Editing a nanobody against a Mucilaginibacter DNA polymerase subunit beta

The nanobody covers one face of a helix, a neighboring strand and nearby loop residues on DNA polymerase subunit beta from Mucilaginibacter, whose sequence here may represent a single domain. All structures and effects on binding come from computation, so they are plausible estimates rather than measurements.

Target sequence: MLQDSPIFQSQEFINLCEVHKIKELYAFGSLAKGTATDDSDVDLIVELYETDPVFKGKLLLSLYSKLESYFKKKVDLLTFDSIKNPILEEYIGTSKQIVYARELQES

Starting nanobody: QVQLQESGGGLVQAGGSLRLSCAVSGISSPPYYGYWYRQAPGKQRELVAIISSNGRTDYADSAKGRFTISRDNTKNTVYLQMDNLKPEDTAVYYCNAMGLGRFYWGQGTQVTVSS

In silico complex, binder last:
């Protein structure tokens, strides 16, 4: 599973997700389908616990910056409520894999 | 290619007003979020104002009651109206806009408030 790869199991990545109050983070596109190359972007979609649009916007910008620094690649960071294109919605739905879930971090 | 261009900065006397504009080009739909940040010499960049897609706004405590963020989606432009300016507002002001999945920074516009 993509979640089990070292880049998603590092303490740095997990701490980044916890600091931003991520409920669930998914990879999609080439990374999730196993076709990513060194030139591929990192395509992500996130669900945060934060529901207030303004606080959510502050978290999203911070998270975006830290994810680009972590992966050392360009990142697309989507939220489910921002997707209006049904073709994109289907593409995400058929390819997405979970890479972080707050509930799975508790033992 | 998405580009952000700030304008409207300059030199103004304390108590005066400026209106900053952030024109977003190369985008097919209006930005989902608009942000204004500022950075004074020797300080970290700080959030001044944010506007969401549904029009919700928030401000730094130092800007509340004096600054107003707004947007014109027909021009893909985000604005910052700055009233009752103070010397401590002197900084480079940067806009940021969120498109689909990506965030874009402008190059900044200098605001200088003389006493």
């Amino acid at each position: 599973m993509l979640q089990d790869s070292p880049i998603f199991q590092s303490q740095e990545f997990i701490n980044l997700c916890e600091v931003h109050k991520i409920k669930e983070l998914y990879a999609f596109g080439s990374l999730a389908k196993g076709t990513a190359t060194d030139d591929s972007d990192v395509d992500l979609i996130v669900e945060l616990y934060e529901t207030d649009p303004v606080f959510k916007g502050k978290l999203l910008l911070s998270l975006y910056s830290k994810l680009e620094s972590y992966f050392k690649k360009k990142v697309d960071l989507l939220t489910f409520d921002s997707i209006k294109n049904p073709i994109l919605e289907e593409y995400i739905g058929t390819s997405k894999q979970i890479v972080y879930a707050r509930e799975l971090q508790e033992s | 290619q998405v580009q952000l261009q700030e304008s409207g900065g300059g030199l103004v006397q304390a108590g005066g007003s400026l209106r900053l504009s952030c024109a977003v080009s190369g985008i097919s739909s209006p930005p989902y979020y608009g942000y204004w940040y500022r950075q004074a010499p020797g300080k970290q960049r700080e959030l001044v104002a944010i506007i969401s897609s549904n029009g919700r706004t928030d401000y730094a405590d130092s800007a509340k009651g004096r600054f107003t963020i707004s947007r014109d989606n027909t021009k893909n432009t985000v604005y910052l109206q700055m009233d009752n300016l103070k010397p401590e507002d002197t900084a480079v002001y940067y806009c940021n806009a969120m498109g689909l999945g990506r965030f874009y920074w402008g190059q900044g516009t200098q605001v200088t408030v003389s006493s």

Numbering runs sequentially along each chain, not by an antibody scheme. Every edit is to the binder, and each mutant is made from and compared with the best design so far.

1. The double mutant Y32H, Y33E is predicted to bind far worse. In the binder's CDR1, Y32 rests against target S82, while Y33 lies on target P53 and G57 and hydrogen bonds to their backbone. The mutant has no reliable placement on the target. Trading a ring for a charge beside the helix may be costly, but the two edits cannot be separated.

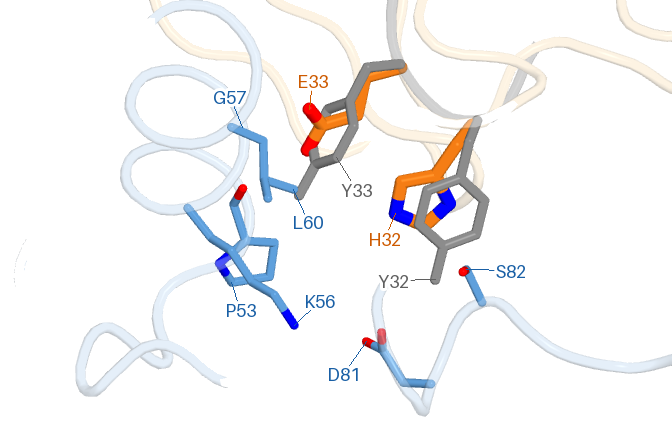
Y32H and Y33E laid onto the earlier pose, with old side chains gray, new ones orange and target residues, including P53, G57 and S82, blue. Only one of the repeated predictions is pictured each time, with dashes for its possible hydrogen bonds; the text goes by what most predictions agree on, which may be fewer bonds.

2. Together, S52A in CDR2 and F103N in CDR3 are computed to be unfavorable. Binder S52 only grazes target P53, whereas binder F103 sits on target L60, L61 and Y64. Neither replacement holds a steady contact. Binder I50 shifts from target K58 to V54, Y32 leaves target S82, and Y33 loses its bond to target G57, suggesting a wider disturbance.

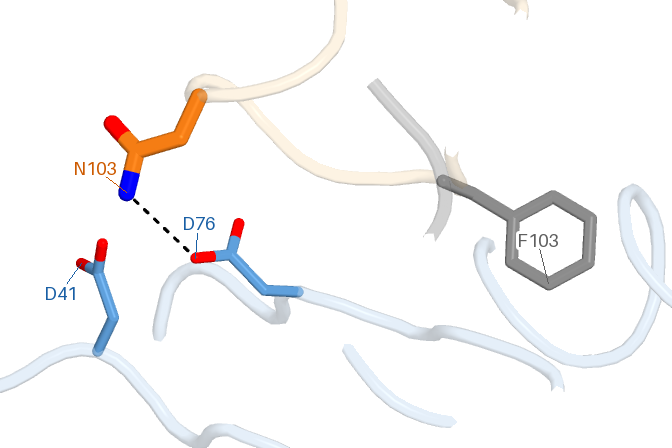
F103N near target D41 and D76, with the old binder laid onto the new pose.

3. Y35W is expected to reduce affinity. Binder Y35, in CDR1, presses against target G57 and L61 and hydrogen bonds to the G57 backbone. With tryptophan, the model cannot settle on a pose. Glycine leaves the helix backbone exposed, and a bulkier ring without a hydroxyl probably fits that spot poorly.

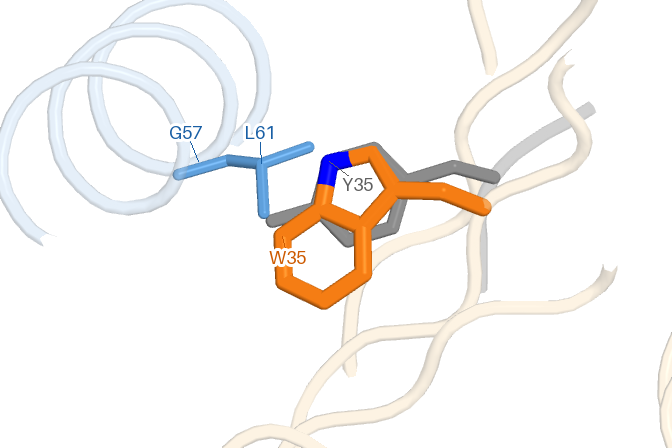
Y35W beside target G57 and L61.

4. Y32Q leaves predicted binding about the same. The tyrosine's packing against target S82 gives way to glancing contacts with T79 and S82. The ring appears dispensable here, but the edit is not kept.

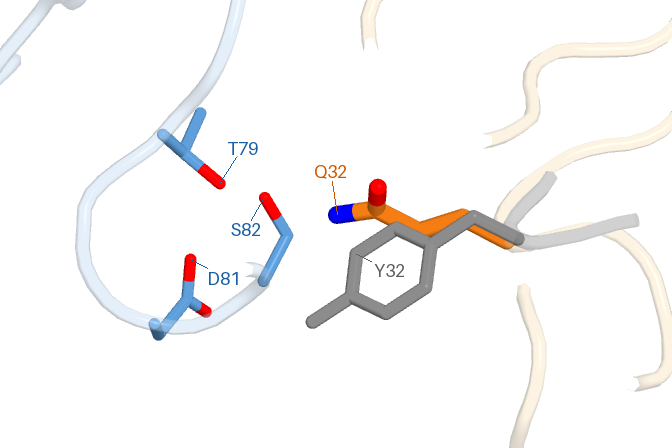
Y32Q beside target T79, D81 and S82.

5. With Y32F and N54I, the nanobody is far less likely to bind, by the model. Originally, binder Y32 meets target S82 and binder N54, in CDR2, brushes target P53. The mutant has no dependable pose. Both edits remove polar groups, and the contacts do not reveal which matters.

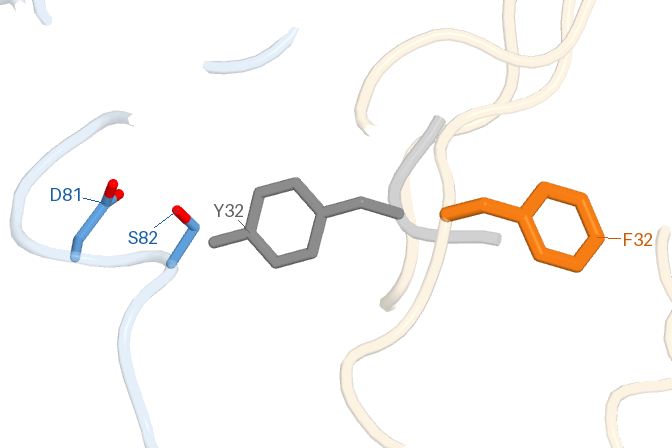
Y32F laid onto the earlier pose, near target D81 and S82.

6. Combining Y33V with F103H is computed to be strongly unfavorable. The original rings cover target P53 and G57, and target L60, L61 and Y64, respectively, and no convincing complex emerges after the swap. Valine cannot supply the tyrosine's hydroxyl to the helix backbone, a plausible cause, although the histidine may contribute.

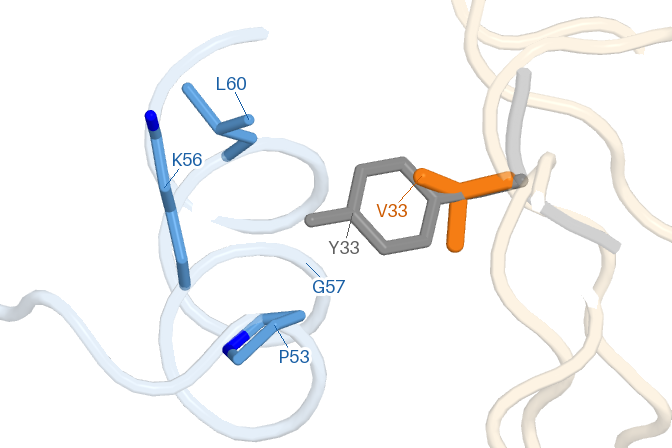
Y33V laid onto the earlier pose, facing target P53, K56, G57 and L60.

7. The mutant R56Y, M98Y is predicted to bind better. In CDR2, position 56 exchanges a salt bridge with target D52 for packing on target P53. In CDR3, M98 scarcely reaches target L77, but Y98 hydrogen bonds to its backbone and lies against target L60. Binder Y33 also gains contact with L60, while binder N96 leaves target L61. Tyrosine seems suited to a site where a nonpolar helix face adjoins strand backbone, though this mutant isolates neither edit. Both are carried forward.

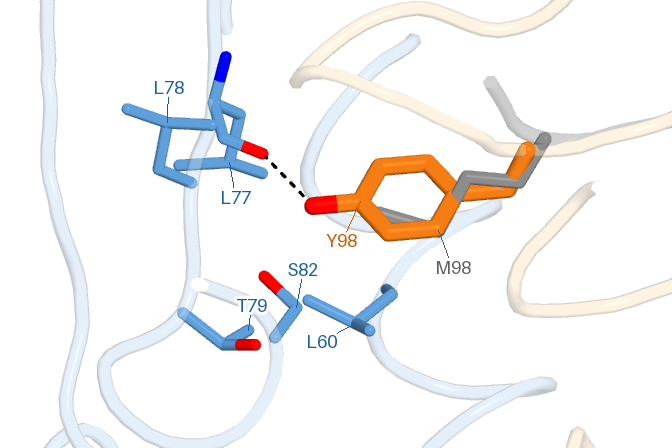
M98Y among target L60, L77, L78, T79 and S82.

8. Y33R with I50Y is expected to reduce affinity sharply. Binder Y33 bonds to the helix backbone and covers target P53, G57 and L60, while I50 in CDR2 fits against target G57 and K58. The model finds no trustworthy pose for the mutant. A new charge or added bulk could each disrupt this close approach.

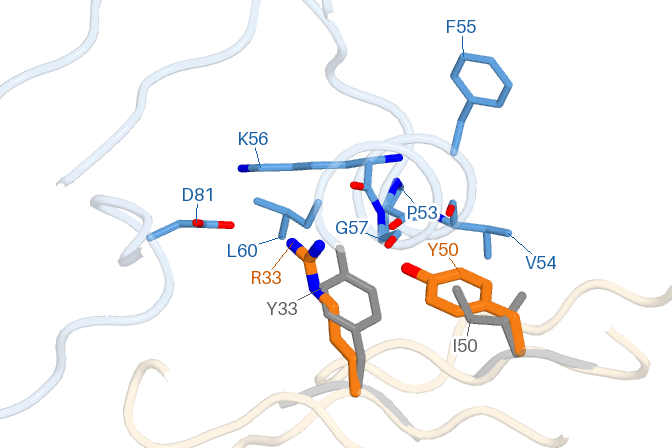
Y33R and I50Y laid onto the earlier pose, along target P53 to G57, L60 and D81.

9. F103S is computed to be favorable. Serine keeps the contact with target Y64 but gives up L60 and L61. Meanwhile, binder Y32 gains packing on target L60 and a hydrogen bond to T79, and binder N96 returns to target L61. A small side chain may let the neighboring residues settle more closely now that Y98 is present. This becomes the best design so far.

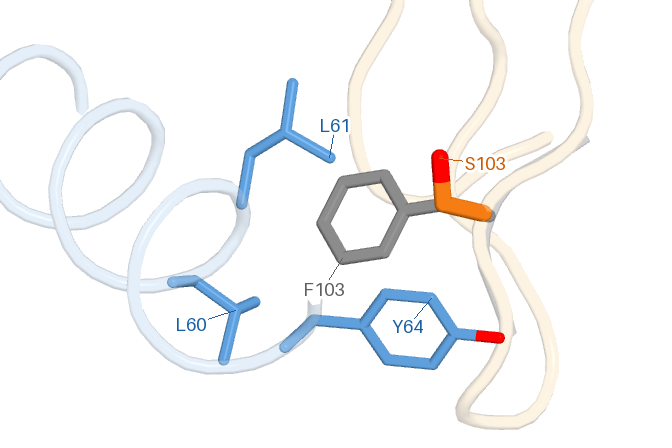
F103S beside target L60, L61 and Y64.

10. The reversion Y98M is predicted to bind much worse. Binder Y98 spans target L60 and Y64 and bonds to the L77 backbone. Methionine touches L60 and L61 but cannot make that bond, and binder Y32 loses its contacts with target L60 and T79. This single edit shows that the tyrosine matters in this design, probably by linking helix and strand.

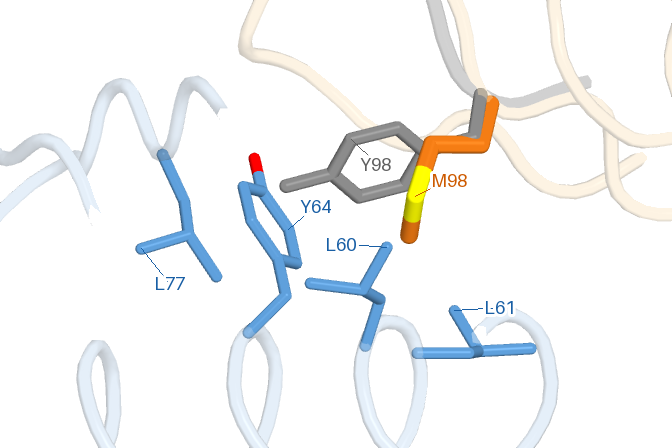
Y98M among target L60, L61, Y64 and L77.

11. Y32Q, made in the current background, is expected to enhance affinity. The tyrosine here hydrogen bonds to target K56, T79 and D81 and packs against L60 and S82, while glutamine retains only the T79 bond. The contacts do not explain the gain. The edit is kept, and its neutral result in mutant 4 shows how an edit's effect can depend on the rest of the binder.

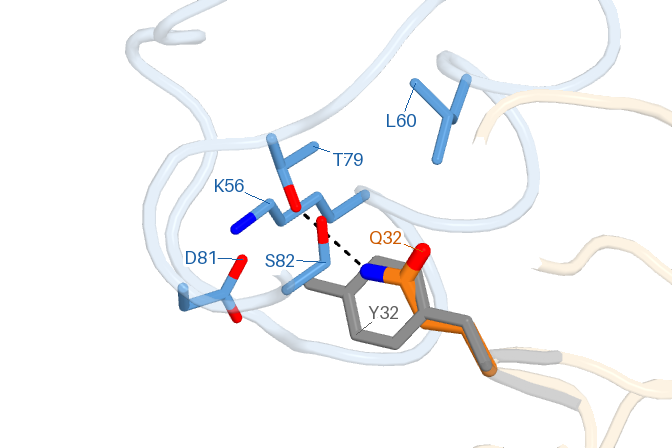
Y32Q among target K56, L60, T79, D81 and S82.

12. Y33H makes the nanobody much less likely to bind, by the model. Binder Y33 bonds to the backbone of target P53 and G57 and covers G57 and L60, whereas histidine yields no credible pose. It is aromatic and can hydrogen bond, but is probably too short to do the same job.

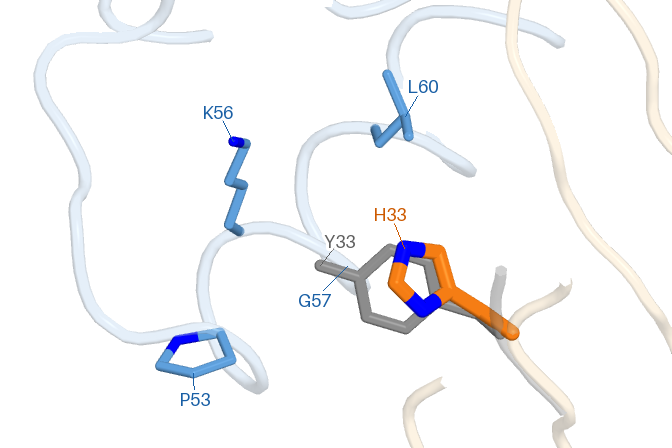
Y33H laid onto the earlier pose, facing target P53, K56, G57 and L60.

13. T57H is computed to be roughly neutral. Both side chains at this CDR2 position merely skim target V54, as befits a spot on the rim of the interface. The threonine stays.

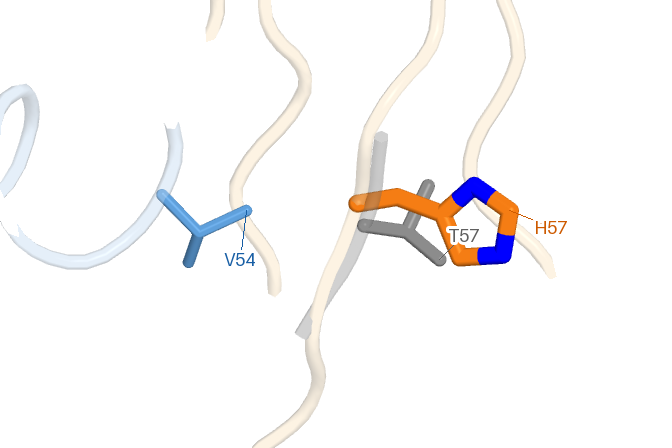
T57H near target V54.

14. Predicted binding is essentially unchanged by S52D with Y56N. Binder position 52 grazes target P53 before and after, while position 56 goes from packing on P53 to lightly touching P53 and V54. Unless the edits offset each other, the ring at 56 adds little. Neither is adopted.

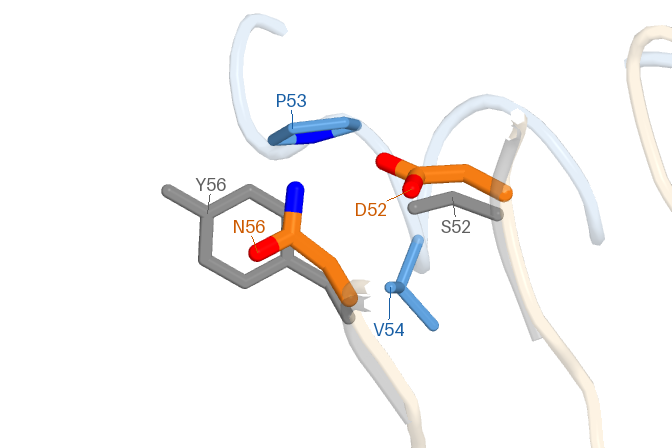
S52D and Y56N near target P53 and V54.

15. Y35K is predicted to bind far worse. The tyrosine's bond to the target G57 backbone and its packing on G57 and L61 have no counterpart, because the mutant finds no reliable pose. Lysine would put a charge against a largely nonpolar patch. With Y35W, this suggests that both shape and hydroxyl are important here.

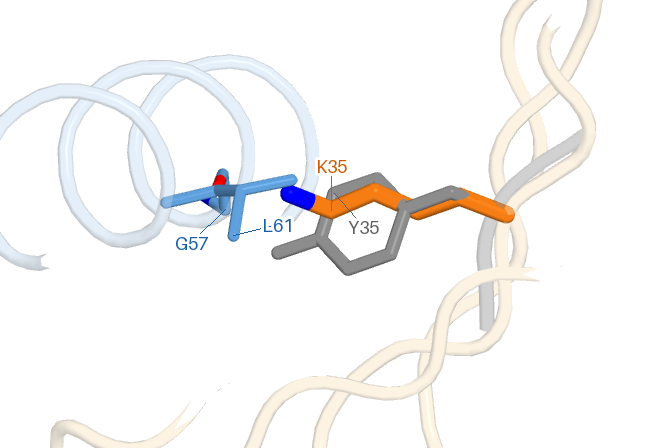
Y35K laid onto the earlier pose, beside target G57 and L61.

16. Pairing Q32K with Y56N is computed to be highly unfavorable. Binder Q32 bonds to target T79 and binder Y56 rests on target P53, but the mutant cannot be placed with confidence. Because Y56N is tolerated in mutant 14, the lysine is the likelier cause, though it is not tested alone.

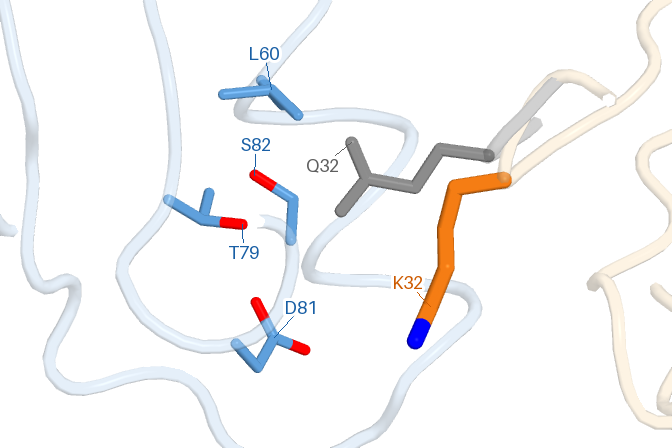
Q32K laid onto the earlier pose, near target L60, T79, D81 and S82.

17. Y33F with I50L is expected to reduce affinity greatly. Phenylalanine still covers target G57 and L60 but loses the backbone bonds to P53 and G57. Leucine keeps target V54 and K58 but no longer meets G57. The missing hydroxyl fits the other results at binder position 33, although I50L may share the cost.

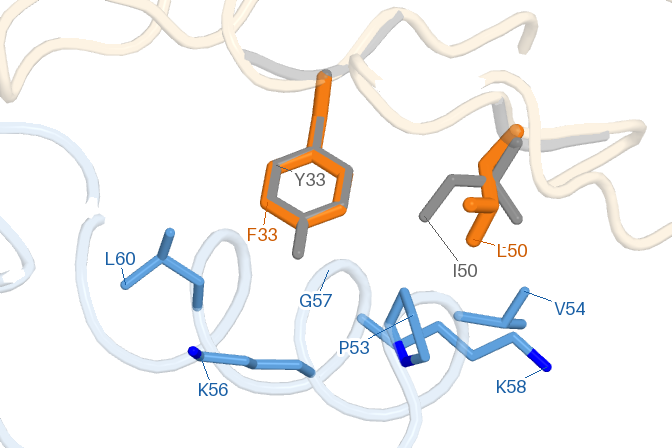
Y33F and I50L against target P53, V54, K56, G57, K58 and L60.

The best design overall is mutant 11, which carries Y32Q, R56Y, M98Y and F103S. It is predicted to bind far better than the starting nanobody, with a confidently modelled interface.

Final nanobody: QVQLQESGGGLVQAGGSLRLSCAVSGISSPPQYGYWYRQAPGKQRELVAIISSNGYTDYADSAKGRFTISRDNTKNTVYLQMDNLKPEDTAVYYCNAYGLGRSYWGQGTQVTVSS

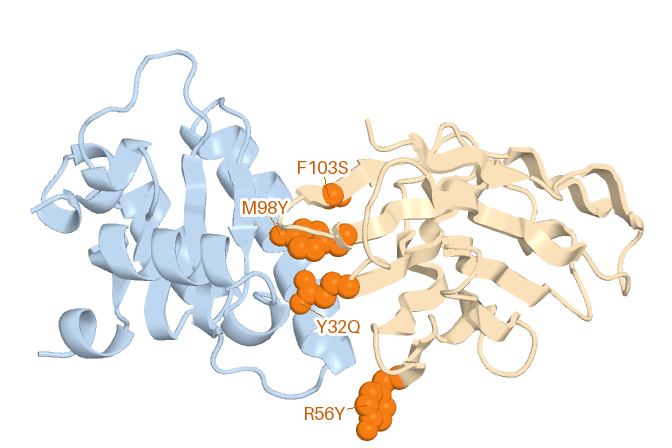
The final complex, with the target pale blue, the binder pale orange and side chains that differ from the start as orange spheres.

On this target, the predictions favor tyrosines that cover nonpolar surface while bonding to backbone. Binder Y33 and Y35 do this on the helix around target G57, and Y98 reaches from target L60 and Y64 to the L77 backbone. With Y98 in place, small serine is preferred to phenylalanine at binder position 103, and with both present, neutral, polar glutamine is preferred at 32, facing target T79. Binder positions 52, 56 and 57 appear more permissive.

Other contacts are present from start to finish. Binder I50 packs beside target G57 and K58, but is never edited alone. Never edited at all are framework Y37 and L47, on target L61 and K58; G101, paired with the target L77 backbone; and the salt bridges from binder D58 to target K58 and from binder R102 to target D41 and D76.

The predictions argue against replacing any of the three central tyrosines, even with another aromatic residue at 33 or 35, against placing charge at those two positions, and, more tentatively, against lysine at 32.